The target is beta-microseminoprotein from Archosauria.

Target sequence: MKTFLACLLVLSVSVTASNASCYVLPLNPVKRGDEIIGSYDMKGEPHEFNSQWKTEDCLECSCSKFGISCCTTYARPVNFDEEKCVSIFNNTACAYEVVEKADHSKTCEVHEWVG

Starting nanobody, numbered sequentially along the chain: EVQLVESGGGLVQPGGSLRLSCAASGRISSVLAEAWYRQAPGKGRELVAGISSDGSTYYADSVKGRFTISRDNAKNTLYLQMNSLRPEDTAVYYCAAVVREDTDDDNYIGPPGPYWGQGTLVTVSS

Here is the predicted structure of the unmutated complex.
């Protein structure tokens, strides 16, 4: 009874965390002889089980027997002056930057971030 | 919302050819990676071919030299040209894409993917 209630609370937190940008790729077996040792990613690169890496697209990924799980490493701005400002993804910094449309060297205040 | 729709599947004789298409729609600022997967009856979904944002391609060993992945950026469409088809190529083929969503709008929702199509059946049989 109490264990099922705790599971429901965890599921509620997981639903709240579904605003995190994560996905799972099916296991695509990498073999060494007869043994499956990891998975290929969508770009065809092999990854061994229990490895973690960061992609050039600012995703943090891990490989397990269930496949490859990847999540964004950045938060998204959701509350700023959209008439004067624009959000731009900086791939080098792995972050959104919110700047003035008229002058991208000037930053804007962001009141809320989600991730 | 981002949607992927496959087409071009069908019944073909061994040695024949098919071209699959995957049309993408929705608010997409950039495409990070795209791929074709397939799932044969009783098997898991496997990666067949992939293409990254820089144009680099990947092919599973079972399809190298017979299949070609390509993209038409103007039509926002992914293709898989399948030549010299074999009975073991029989499967439901799915396109998949990891995209970065448009960030210039208050409608800021959802994960980057992968988005999946509903699949198109390819049957190779005499």
């Amino acid at each position: 009874m109490k264990t099922f209630l705790a599971c429901l609370l965890v599921l509620s937190v997981s639903v709240t965390a579904s605003n995190a940008s994560c996905y799972v790729l099916p296991l695509n077996p990498v073999k060494r002889g007869d043994e499956i040792i990891g998975s290929y990613d969508m770009k065809g690169e092999p990854h061994e089980f229990n490895s973690q890496w960061k992609t050039e697209d600012c995703l943090e990924c891990s490989c397990s027997k269930f496949g490859i799980s990847c999540c964004t490493t950045y938060a998204r701005p959701v509350n700023f002056d959209e008439e004067k400002c624009v959000s731009i993804f900086n791939n080098t910094a792995c972050a959104y930057e919110v700047v003035e449309k008229a002058d991208h060297s000037k930053t804007c205040e962001v009141h809320e971030w989600v991730g | 919302e981002v949607q992927l729709v496959e087409s071009g599947g069908g019944l073909v004789q061994p040695g024949g050819s098919l071209r699959l298409s995957c049309a993408a729609s929705g608010r997409i600022s950039s495409v990070l990676a795209e791929a074709w997967y397939r799932q044969a009856p009783g098997k898991g979904r496997e990666l067949v071919a992939g293409i990254s944002s820089d144009g680099s391609t990947y092919y599973a060993d079972s399809v190298k030299g017979r299949f070609t992945i390509s993209r038409d950026n103007a039509k926002n469409t992914l293709y898989l040209q399948m030549n010299s088809l074999r009975p073991e190529d029989t499967a439901v083929y799915y396109c998949a894409a990891v995209v970065r969503e448009d960030t210039d709008d208050d409608n800021y929702i959802g994960p980057p993917g992968p988005y999946w199509g509903q699949g198109t059946l390819v049957t190779v049989s005499s």

Every structure and outcome here is a computational prediction, with no experimental confirmation.

As a result of A35S+S52V+D106L, the first variant loses predicted affinity. In the starting design, the binder's A35 rests against target M42, its S52 against target K43, and its D106 near the similarly charged target E82. Removing that repulsion looks sensible, but the variant has no reliable pose, and no single substitution can be blamed.

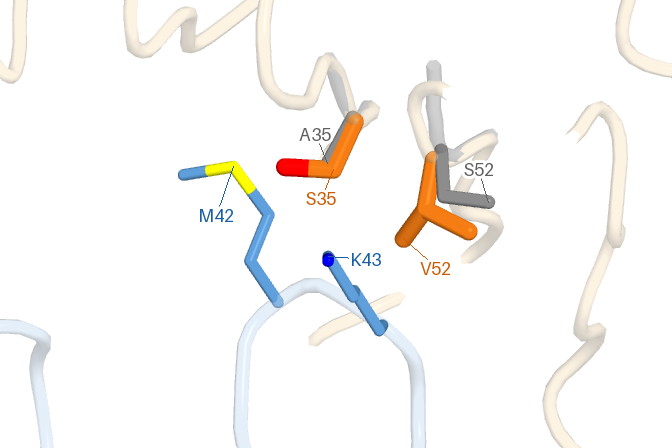
S52V and A35S on the earlier pose near target M42 and K43, with old side chains gray, new ones orange and target residues blue. Throughout, dashed lines are the polar contacts of just the one model drawn; the discussion ignores those that don't recur across predictions.

The predicted effect of I109P on binding is detrimental. The original isoleucine, in CDR3, only grazes target R76. Proline may restrict the loop unfavorably in this sequence, though the variant cannot be placed confidently enough to tell.

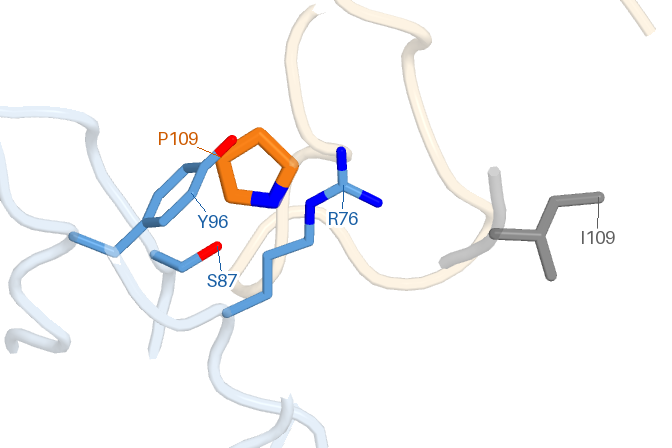
I109P on the earlier pose, with target R76, S87 and Y96.

If the binder takes on S52T, its engagement is expected to be impaired. This CDR2 serine lies against target K43. Threonine's pose is uncertain, but both it and the earlier valine branch near the backbone, which may fit poorly here.

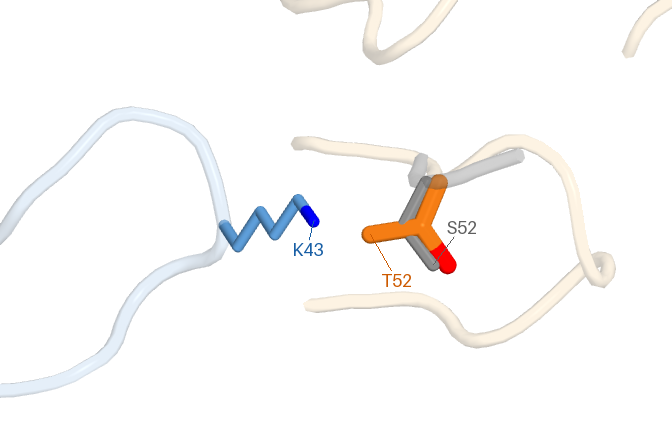
S52T on the earlier pose, with target K43.

For this binder, G50Y hinders modelled binding. The CDR2 glycine just reaches target M42, and tyrosine yields no dependable complex, perhaps for lack of room. The starting design remains the running best.

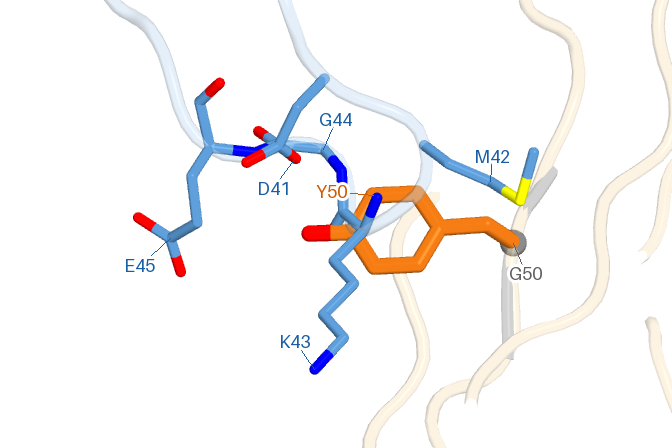
G50Y on the earlier pose, with target D41 through E45.

With P114L, predicted affinity rises sharply. Leucine keeps this CDR3 position against target Y23 and L25, and plausibly fits that hydrophobic patch better or frees the backbone. Elsewhere, binder I109 gains a backbone hydrogen bond to target Y96 and binder P112 meets target L59, while binder R100 leaves target F89. This variant becomes the running best.

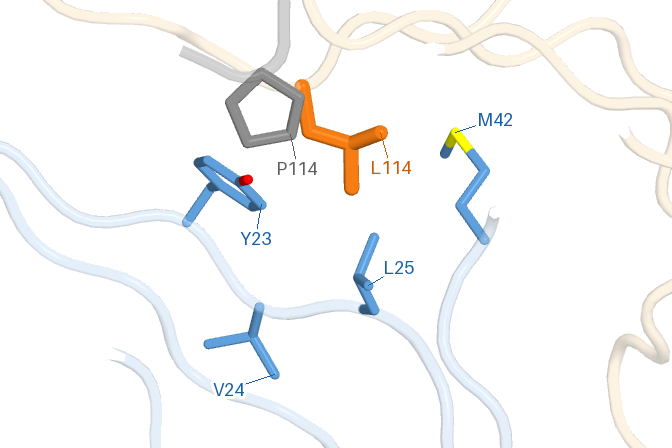
P114L with target Y23, V24, L25 and M42.

The computed effect of R100H+Y108P+I109P, all in CDR3, is strongly favorable. Histidine gives up arginine's hydrogen bonds to target Y74 and the D57 backbone, and merely brushes Y74. Binder P108 keeps tyrosine's contacts with target R76 and Y96 and adds P77. Position 109 leaves target F89, and its backbone hydrogen bond moves from target Y96 to R76.

Nearby, binder N107 gains hydrogen bonds to target S87, although binder D105 approaches the like charge of target E82. The prolines may set the loop in a better shape, but this variant cannot apportion credit. Since I109P alone hurt the starting design, context appears to matter. All three substitutions join P114L in the running best.

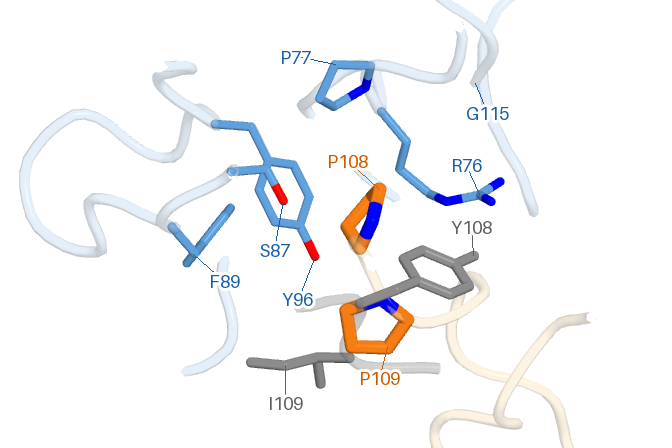
Y108P and I109P with target R76, P77, S87, F89 and Y96.

Should the binder take on P109A, its engagement is predicted to be severely impaired. The backbone hydrogen bond at this position switches from target R76 back to Y96. Proline's value in this loop may therefore lie in how it orients the backbone.

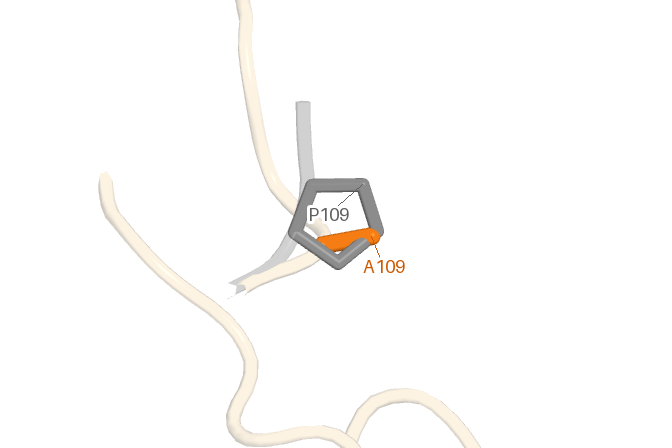
P109A, with the old binder laid onto the new pose.

For this binder, Y58F+V98I+N107L is predicted to be roughly binding-neutral. In CDR2, F58 keeps the contacts with target K43 and G44, and in CDR3, I98 keeps those with target Y23 and M42. Binder L107 loses the hydrogen bonds to target S87 but lies against V78 and E82 as well as F80, and binder Y37 reaches target M42. Gains and losses may cancel, and the running best is unchanged.

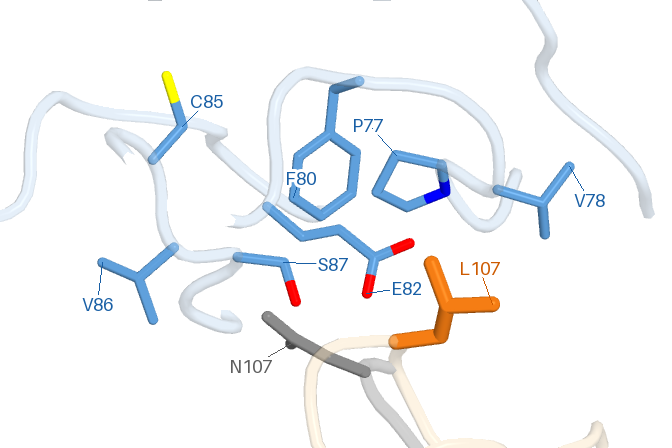
N107L with target V78, F80, E82 and S87.

As a result of P109L+P111Y+P112F, much predicted affinity is lost. In CDR3, L109 drops the backbone hydrogen bond to target R76, while Y111 loses target S21 and only skims R76. Binder F112 spreads from target L59 and T72 onto S21, C22 and Y23, but the pose shifts. Binder H100 gains a hydrogen bond to target Y74, while binder N107 loses its bonds to target S87. Replacing three prolines probably disrupts the loop's shape.

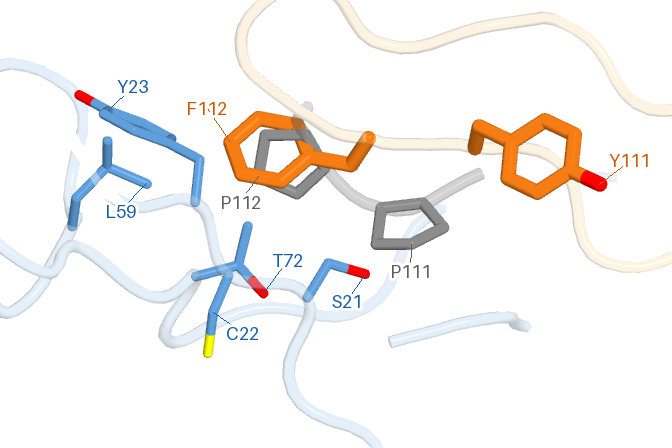
P112F and P111Y with target S21, C22, Y23, L59 and T72, the old binder laid onto the new pose.

The modelled effect of P108Y is strongly detrimental. Restoring tyrosine keeps target P77 but trades target R76 and Y96 for V78 and F80. The hydrogen bonds from binder N107 to target S87 and from binder P109 to target R76 disappear, though P109 now touches target Y96. This reversal isolates P108 as important, probably because it positions its neighbors.

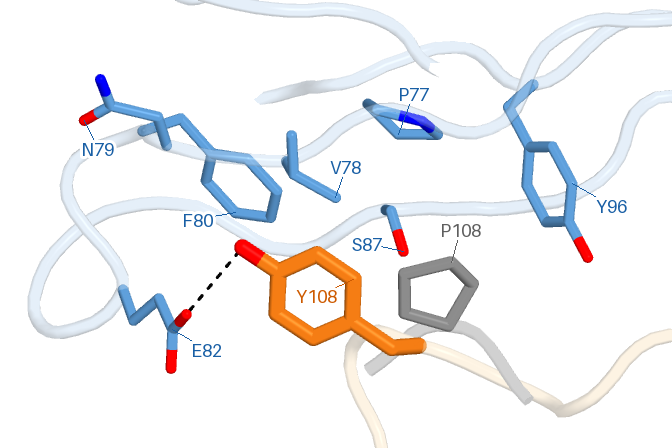
P108Y with target P77, V78, F80, S87 and Y96.

If the binder takes on L114Y, its engagement is expected to suffer badly. Leucine sits against target Y23 and L25, whereas tyrosine leaves no trustworthy pose. Since leucine also beats proline, the patch seems to suit a flexible aliphatic side chain of moderate size.

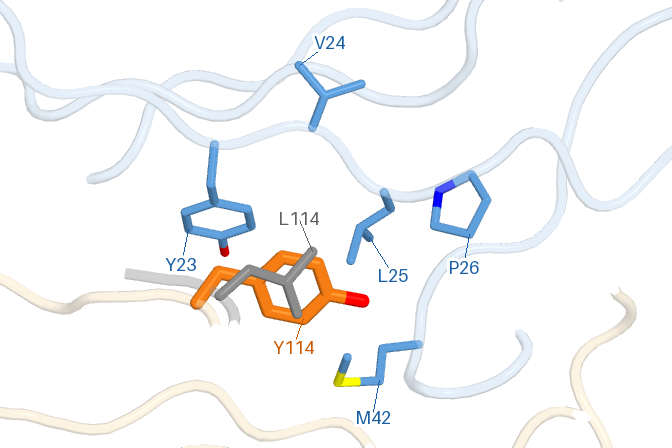
L114Y on the earlier pose, with target Y23, L25, P26 and M42.

For this binder, P112Q greatly hinders predicted binding. Proline nestles against target L59 and T72, and with glutamine the binder's placement becomes uncertain. A flexible polar side chain may sacrifice both nonpolar contact and loop rigidity.

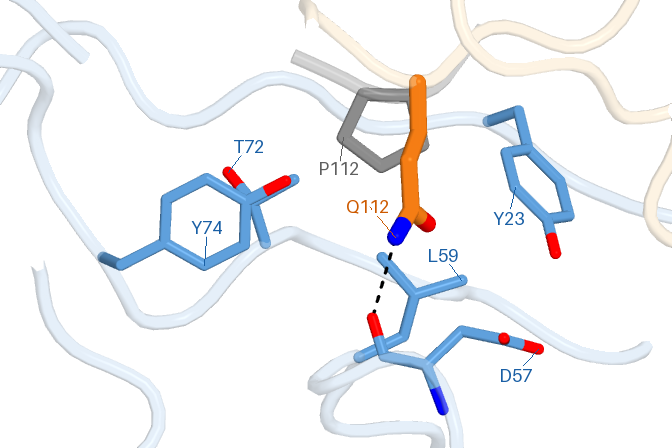
P112Q with target Y23, D57, L59, T72 and Y74.

With Y58W, predicted affinity is neither appreciably gained nor lost. Tryptophan retains target K43 and G44, adds target Y40 and hydrogen bonds to the G44 backbone, while binder L47 picks up target N28. The extra contacts bring no clear benefit, so the running best keeps tyrosine.

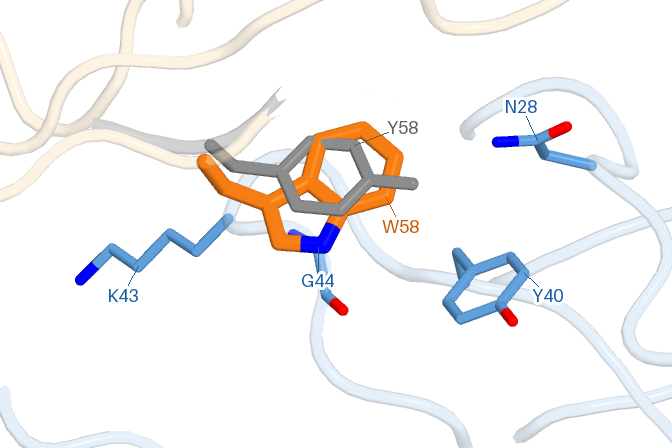
Y58W with target N28, Y40, K43 and G44.

The computed effect of P111Q is highly unfavorable. Glutamine still touches target S21 and R76 and adds a hydrogen bond to the target's G115 backbone, and binder S52 meets target K43. However, binder P109 loses its backbone bond to target R76, suggesting again that a proline supports its neighbors' contacts.

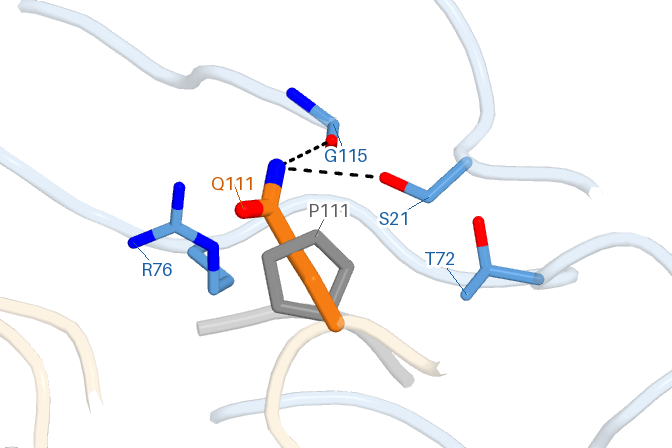
P111Q with target S21, T72, R76 and G115.

If the binder adopts A33L+G110Q+P112S, its engagement is predicted to be greatly weakened. In the running best, A33 in CDR1 contacts target M42, G110 in CDR3 grazes target R76, and binder P112 meets target L59 and T72. No reliable pose emerges to separate the effects, although losing P112 was already costly with glutamine.

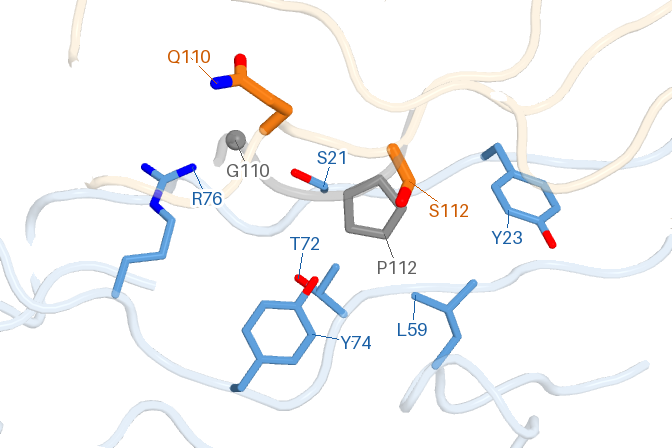
P112S and G110Q with target S21, Y23, L59, T72 and R76.

For this binder, Y58Q strongly hinders modelled binding. Glutamine keeps target G44 but loses target K43, which binder S52 now touches. Phenylalanine and tryptophan both kept that contact, so an aromatic face against the lysine is probably what counts.

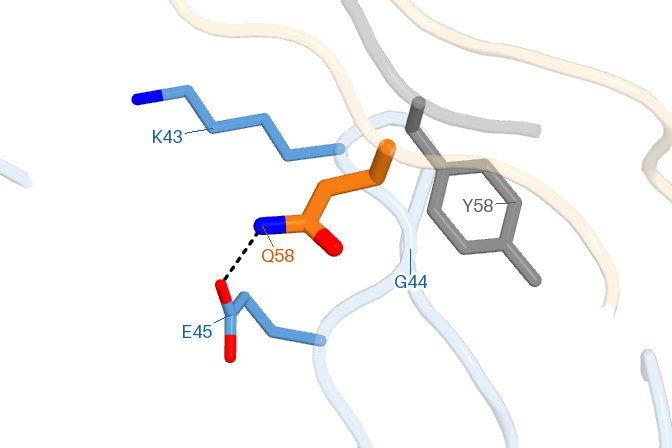
Y58Q with target K43, G44 and E45.

The best design overall carries R100H+Y108P+I109P+P114L and is predicted to bind far better than the start, with a confidently modelled interface.

Final sequence: EVQLVESGGGLVQPGGSLRLSCAASGRISSVLAEAWYRQAPGKGRELVAGISSDGSTYYADSVKGRFTISRDNAKNTLYLQMNSLRPEDTAVYYCAAVVHEDTDDDNPPGPPGLYWGQGTLVTVSS

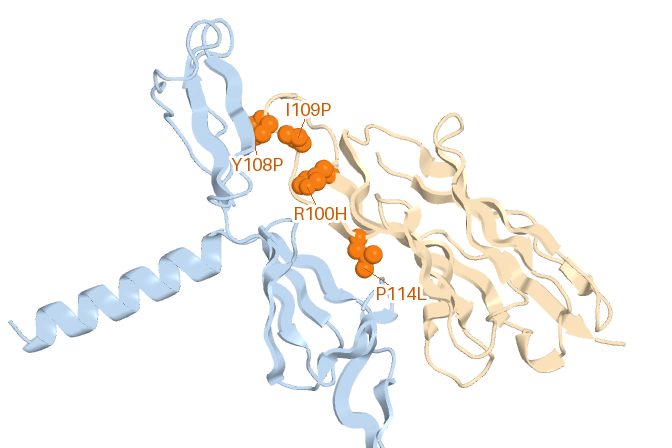
The final complex, with the target pale blue, the binder pale orange and side chains that differ from the start as orange spheres.

Against this target, the predictions favor a proline-rich CDR3 followed by a medium-sized aliphatic residue. Leucine at binder position 114 covers target Y23 and L25 and outperforms both proline and tyrosine. Binder P108, P109 and P111 gather around target R76, with P109 supplying a backbone hydrogen bond, while binder P112 covers target L59 and T72. Binder N107 hydrogen bonds to target S87, though leucine is tolerated there alongside other substitutions. The contribution of binder H100 is never isolated.

Outside CDR3, the predictions favor an aromatic ring at binder position 58 against target K43 and G44. The small binder residues A33 and A35 sit against target M42 and are reasonable to keep, although they were only changed in combinations. The substitutions to avoid are tyrosine at binder positions 50 or 114, glutamine at 58, probably branched residues at 52, and replacements of those four prolines. In these models, an added contact or hydrogen bond does not make up for disturbing that loop.